Engineer: The surface our binder covers is a largely basic patch of helix, strand and loop on large ribosomal subunit protein bL25 from Haemophilus influenzae.

The target sequence is: MAFKFNAEVRTAQGKGASRRLRHNGQIPAIVYGGSEEPVSIILNHDELNNAQAHESFYSEVITLVIGGKEVAVKVQAMQRHPFKPKLVHIDFKRA

The starting minibinder, 74 residues long, is: SLEAEKERIIQGMRALILQMAREKGDAVSAGDVRRLFRAVDRANYAEVMKYLNRGQKEVLNQLIDDMEEVKALQ

Here is the predicted structure of the unmutated complex.
Amino acid sequence: MAFKFNAEVRTAQGKGASRRLRHNGQIPAIVYGGSEEPVSIILNHDELNNAQAHESFYSEVITLVIGGKEVAVKVQAMQRHPFKPKLVHIDFKRA
Amino acid sequence: SLEAEKERIIQGMRALILQMAREKGDAVSAGDVRRLFRAVDRANYAEVMKYLNRGQKEVLNQLIDDMEEVKALQ
Repeated sequence: MAFKFNAEVRTAQGKGASRRLRHNGQIPAIVYGGSEEPVSIILNHDELNNAQAHESFYSEVITLVIGGKEVAVKVQAMQRHPFKPKLVHIDFKRA
Repeated sequence: SLEAEKERIIQGMRALILQMAREKGDAVSAGDVRRLFRAVDRANYAEVMKYLNRGQKEVLNQLIDDMEEVKALQ
């Protein structure tokens, strides 16, 4: 299965901004590795939650569309709510 | 019950501290973990934040929001 997600560059940080993302059905993530600086992004929660139910999500290269550009990544870490079925944060490493 | 929900949230915060300690190895002692558990009990979340990476901070912020919601129902 080919995984491809539209992402927005995250411009607001902190506790209040994170709360607003959660209320809007969004999750924060970070993209790092390679020769470029880390980029903070925003993703749709339910879209990612449905995709991550496939084990191949964690083994395959994922395409992120950030600012109209395709970025190849792999999941490096997943932070989940400890007792609710919610994703909280994702680390992506550039492939 | 609301008391059971508070306990579940506290256990989530403790699990997060243990995850952090495992990742940091010898840099975080058993004594540090006990001190951070006490910080959770006292709602001193700023002290716990000092030890967390970016994703772990997001988890703690979510748990703090959960605790605030539960307390608002009392």

How do they meet?

Analyst: All structures and binding effects here are inferred by computation, and none is measured. The binder's fourth helix makes most of the contacts, facing the target's helical Lys15, Ser18, Arg19 and Arg22, strand residues such as Val88 and His89, and the loop from His81 to Lys84. From the binder's first helix, Arg8 and Ile9 rest against target Phe83.

Engineer: The first round combines E5Q in the first helix with Q62E and D66E in the fourth. What happens?

Analyst: Predicted affinity increases, and this variant becomes the template, the best design so far, on which further edits are made. Binder Glu62 gives up the glutamine's hydrogen bond to target Arg22 but gains a salt bridge to Lys86. Binder Glu66 keeps the aspartate's hydrogen bond to target His81 and salt bridge to Lys84, and now also packs against the histidine. Binder position 5 loses its faint contact with the target loop. Extra negative charge and longer reach plausibly suit this basic surface, though no edit can be credited individually.

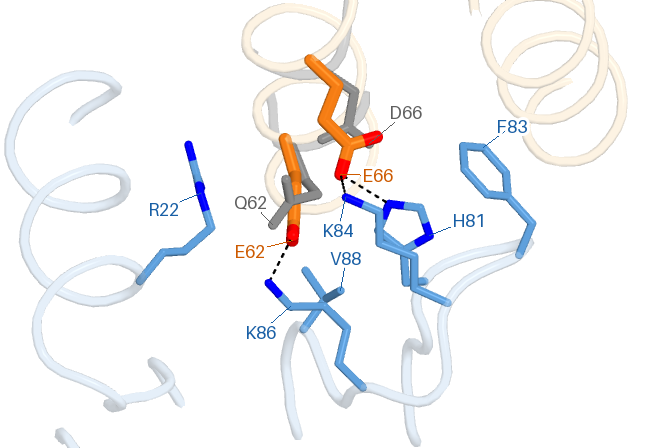
Q62E and D66E, with old side chains in gray, new ones in orange, and target Arg22, His81, Phe83, Lys84, Lys86 and Val88 in blue. These views use one predicted model apiece and draw its polar contacts as dashes; only those that persist from model to model count as bonds in the text.

Engineer: What does E58V do in the fourth helix?

Analyst: Computed binding goes down. Binder Glu58 forms a salt bridge with target Arg10, hydrogen-bonds to Ser18 and lies against Pro28 and His89. Valine retains only the His89 contact. New salt bridges appear elsewhere, but apparently do not make up for the missing carboxylate, so Glu58 stays.

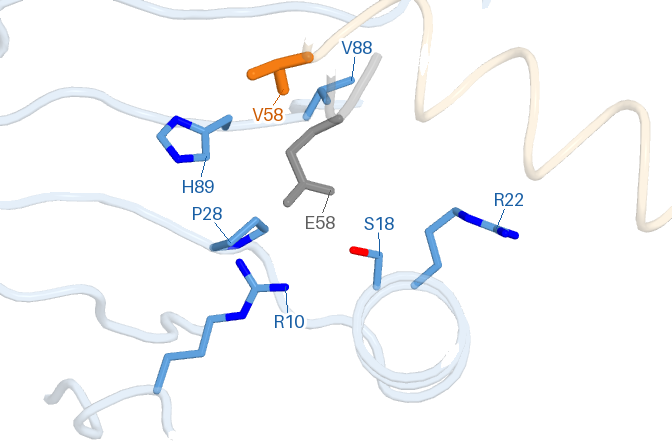
E58V among target Arg10, Ser18, Pro28 and His89.

Engineer: And L63I, further along that helix?

Analyst: Predicted affinity is essentially unchanged, and the template keeps leucine. Binder Leu63 sits against target Pro82 and Phe83, whereas isoleucine reaches only Pro82. That suggests the Phe83 contact from this position is dispensable.

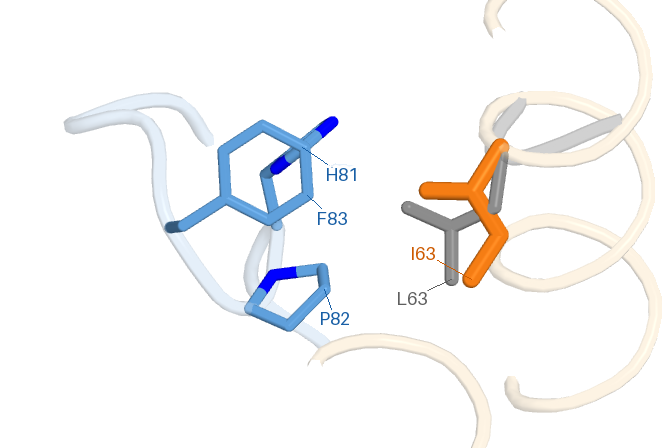
L63I beside target His81, Pro82 and Phe83.

Engineer: How does R54V, early in the fourth helix, fare?

Analyst: It is predicted to bind more tightly and becomes the template. Binder Arg54 lies against target Ile30 and His89, while valine touches only His89, so the contacts don't explain the gain. Removing a positive charge near a basic target may help.

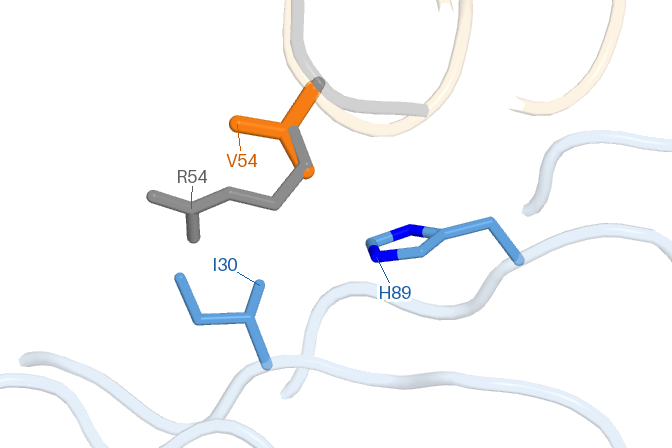
R54V with target Ile30 and His89.

Engineer: What about E62Q, L63W and E68Q together?

Analyst: That variant is a far poorer predicted binder and is set aside. In the template, binder Glu62 and Glu68 pair with target Lys86 and Lys15, respectively, and binder Leu63 meets the target loop. The variant cannot be placed reliably, so its contacts are unknown. Lost charges, the bulky tryptophan or both could be responsible.

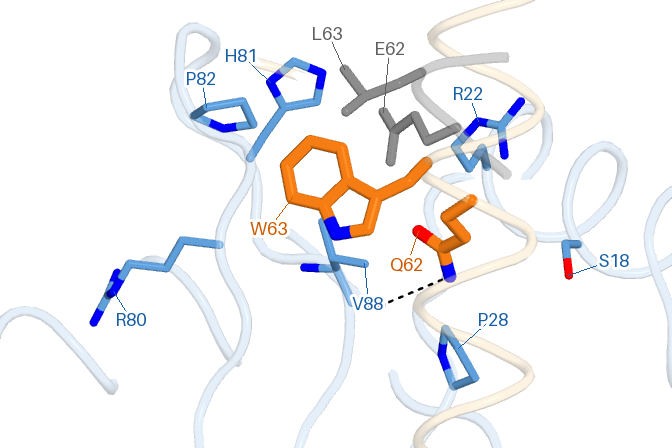
E62Q and L63W near target Arg22, His81, Pro82 and Val88.

Engineer: The next round is E66K. What comes of it?

Analyst: Predicted affinity decreases sharply, so Glu66 remains. The binder's glutamate engages target His81 and Lys84, while the lysine variant has no dependable bound arrangement. A positive charge facing target Lys84 would be expected to turn attraction into repulsion.

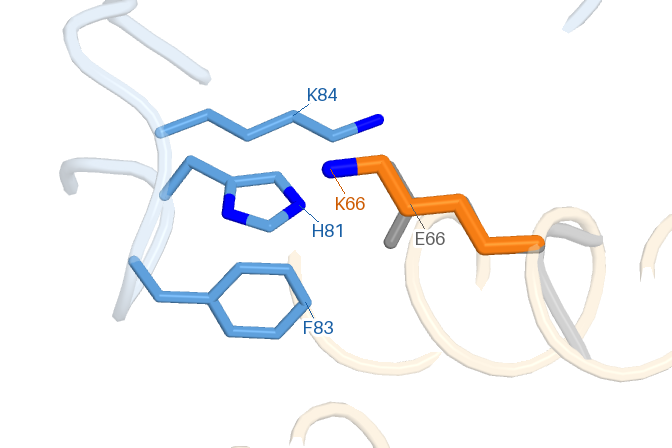
E66K laid onto the template's pose, with target His81, Phe83 and Lys84.

Engineer: Over in the first helix, what does G12S do?

Analyst: It is computed to be strongly unfavorable and is not kept. Binder Gly12 just grazes target Pro82, and serine presses against it. Although some contacts form elsewhere, binder Gln19 loses its hydrogen bond to target Gln79. Perhaps even a small side chain here disturbs how the binder settles against the loop.

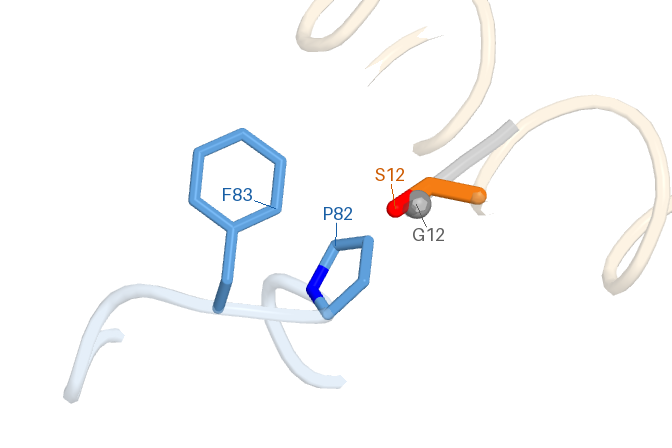
G12S next to target Pro82 and Phe83.

Engineer: And G12L at the same position?

Analyst: This one is predicted to bind much more weakly too. Where binder Gly12 allows a close approach to target Pro82, leucine yields no trustworthy placement. Both substitutions fit the idea that there is little room here, and glycine stays.

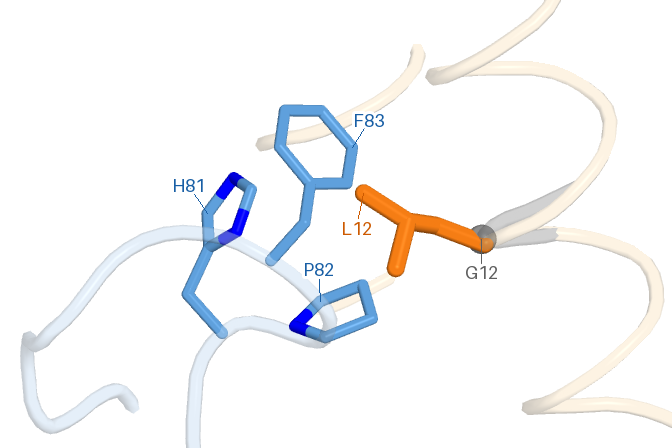
G12L laid onto the template's pose, with target His81, Pro82 and Phe83.

Engineer: How does E66M compare with the template?

Analyst: It is a poorer predicted binder and is dropped. Methionine lies against target His81, Pro82 and Val88, but lacks glutamate's hydrogen bond to His81 and salt bridge to Lys84. The binder also shifts, gaining some contacts while losing hydrogen bonds to target Ser18 and Gln79. Nonpolar packing seems an inadequate substitute for the acid.

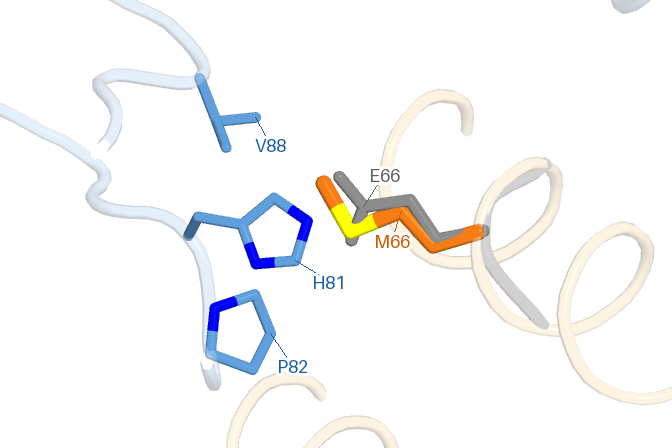
E66M, with the old binder laid onto the new pose, near target His81, Pro82 and Val88.

Engineer: What is the result for V59W, in the fourth helix?

Analyst: Computed binding goes down steeply, and the template is unchanged. Binder Val59 nestles against Val88 on a target strand. With tryptophan, no convincing complex emerges, probably because the large ring cannot fit where the compact valine does.

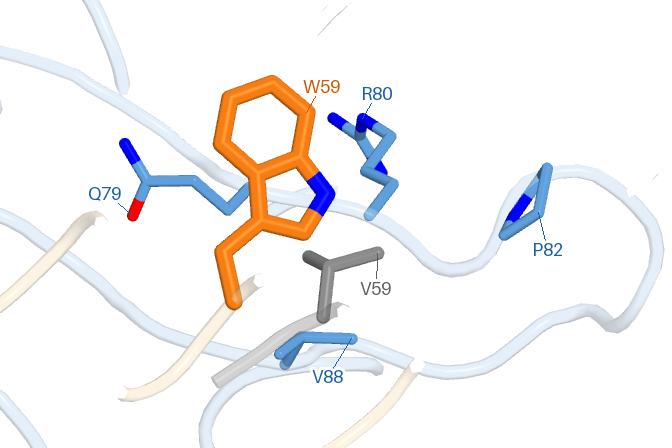
V59W with target Gln79, Arg80, Pro82 and Val88.

Engineer: And G55R, a helical turn earlier?

Analyst: Predicted affinity decreases greatly, so glycine is retained. Binder Gly55 lightly brushes target Gln79 and His89, while the arginine variant's position on the target is uncertain. Crowding is a reasonable guess, and the added positive charge may contribute.

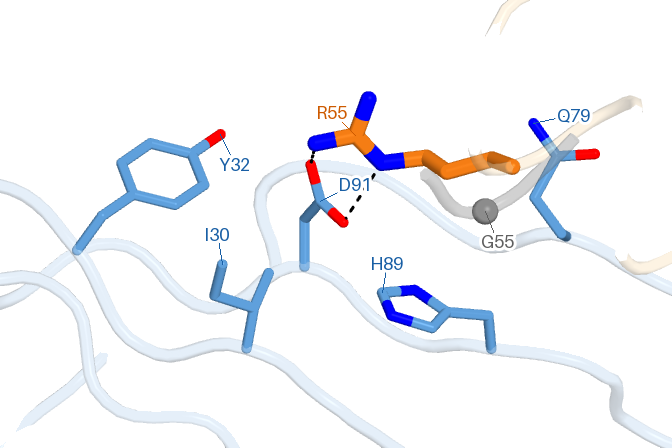
G55R among target Ile30, Tyr32, Gln79, His89 and Asp91.

Engineer: What happens with N61Y, midway along that helix?

Analyst: Computed binding goes up, making this the template. Binder Asn61 only skims target Lys15 and Arg22, whereas tyrosine lies against Gly14 and Lys15. Binder Ile64 also comes to rest on target Lys15, though binder Val54 loosens from target His89. The broad ring probably helps by covering the glycine backbone and the hydrocarbon part of the lysine.

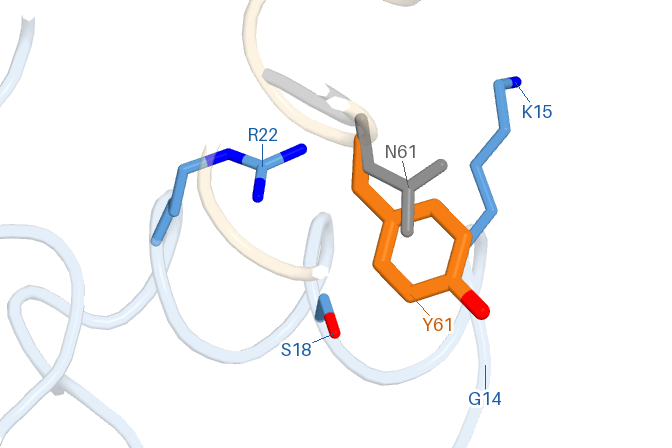
N61Y beside target Gly14, Lys15, Ser18 and Arg22.

Engineer: How does E66S do on that template?

Analyst: It is predicted to bind more weakly and is not carried forward. Serine hardly reaches target His81 and Lys84, the glutamate's partners. Binder Glu62 gains a salt bridge to target Arg22, apparently without compensating. Together with lysine and methionine, serine points to a preference for an acid at binder position 66.

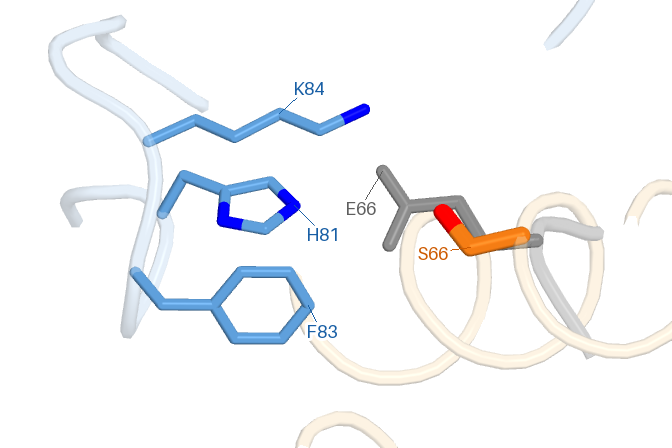
E66S with target His81, Phe83 and Lys84.

Engineer: What about I64Y, also in the fourth helix?

Analyst: Computed binding holds about level, so Ile64 stays. Either side chain rests against target Lys15, and with tyrosine, binder Glu68 loses its salt bridge to that lysine. The larger ring appears to bring no net benefit.

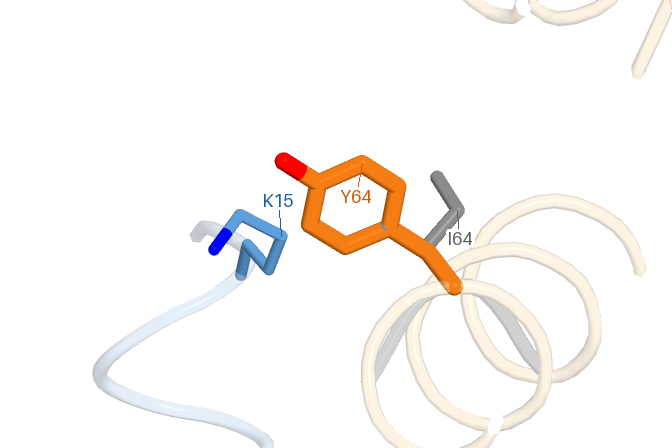
I64Y next to target Lys15.

Engineer: Another round combines I9R, V54M and L63F. What is the outcome?

Analyst: The combination is computed to be highly unfavorable and is discarded. Binder Arg9 keeps isoleucine's contact with target Phe83 but brings a positive charge close to Lys84. Binder position 54 trades a glancing contact with target His89 for one with Gln13, and binder Phe63 meets target Pro82 and Phe83 as leucine does. Repulsion is a plausible cause, but the edits' effects cannot be separated.

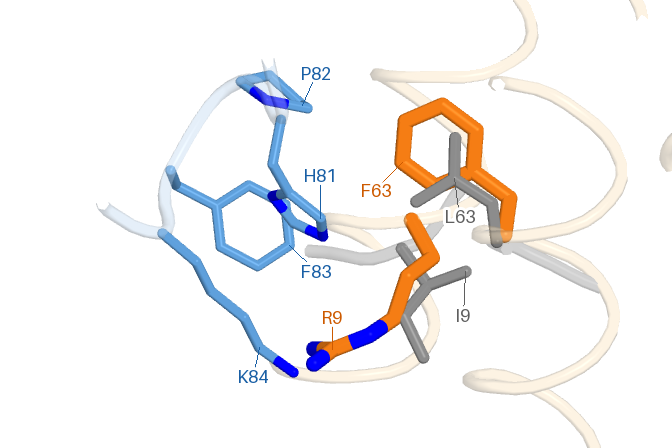
L63F and I9R around target His81, Pro82, Phe83 and Lys84.

Engineer: And I9F by itself?

Analyst: Predicted affinity decreases, and isoleucine remains. Binder Ile9 leans on target Phe83, but phenylalanine makes no consistent contact with the target. Aromatic rings can stack, yet the geometry here seems to suit the smaller, branched side chain.

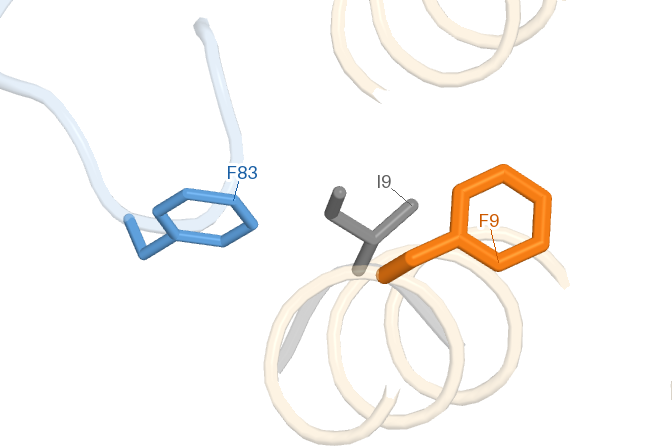
I9F with target Phe83.

Engineer: What do L63V, D65T and E68R do together?

Analyst: They give a much poorer predicted binder, so the template stands. Binder Asp65 forms salt bridges with target Lys15, Arg19 and Arg22, whereas threonine merely grazes Arg19. Binder Arg68 replaces a salt bridge to target Lys15 with a nearby like charge, and binder Val63 keeps target Pro82 but loses Phe83. Since L63I loses that same contact without a clear penalty, the charge changes are the likelier cause, though none is isolated.

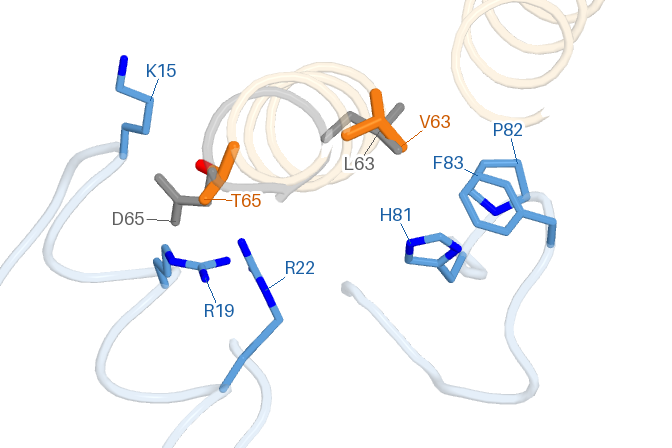
D65T and L63V with target Lys15, Arg19, Arg22, His81, Pro82 and Phe83.

Engineer: Which design ranks highest overall?

Analyst: The one carrying E5Q, R54V, N61Y, Q62E and D66E. It is predicted to bind far more tightly than the start, and its interface is modelled with confidence.

Its sequence is: SLEAQKERIIQGMRALILQMAREKGDAVSAGDVRRLFRAVDRANYAEVMKYLNVGQKEVLYELIDEMEEVKALQ

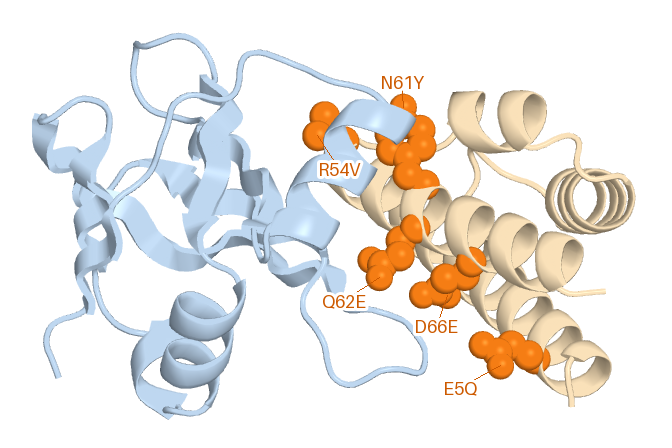
The whole final complex, with the target in pale blue, the binder in pale orange and side chains that differ from the start as orange spheres.

Engineer: So what does this target want from a binder?

Analyst: The predictions favor an acidic helix face matched to the target's basic residues. Binder Glu58 pairs with target Arg10, and binder Glu66 with target His81 and Lys84, and single edits support both. Binder Glu62, Asp65 and Glu68 extend that pairing, though their evidence comes from combined edits.

For packing, the predictions favor binder Tyr61 over target Gly14 and Lys15, and modest aliphatic side chains elsewhere on the binder: Ile9, Val59, and leucine or isoleucine at 63. Valine is preferred to arginine at binder position 54, and glycine to the replacements tried at 12 and 55. The things to avoid are side chains at those glycines, large rings at binder positions 9 and 59, removal of the paired acids, and positive charge facing the target's lysines.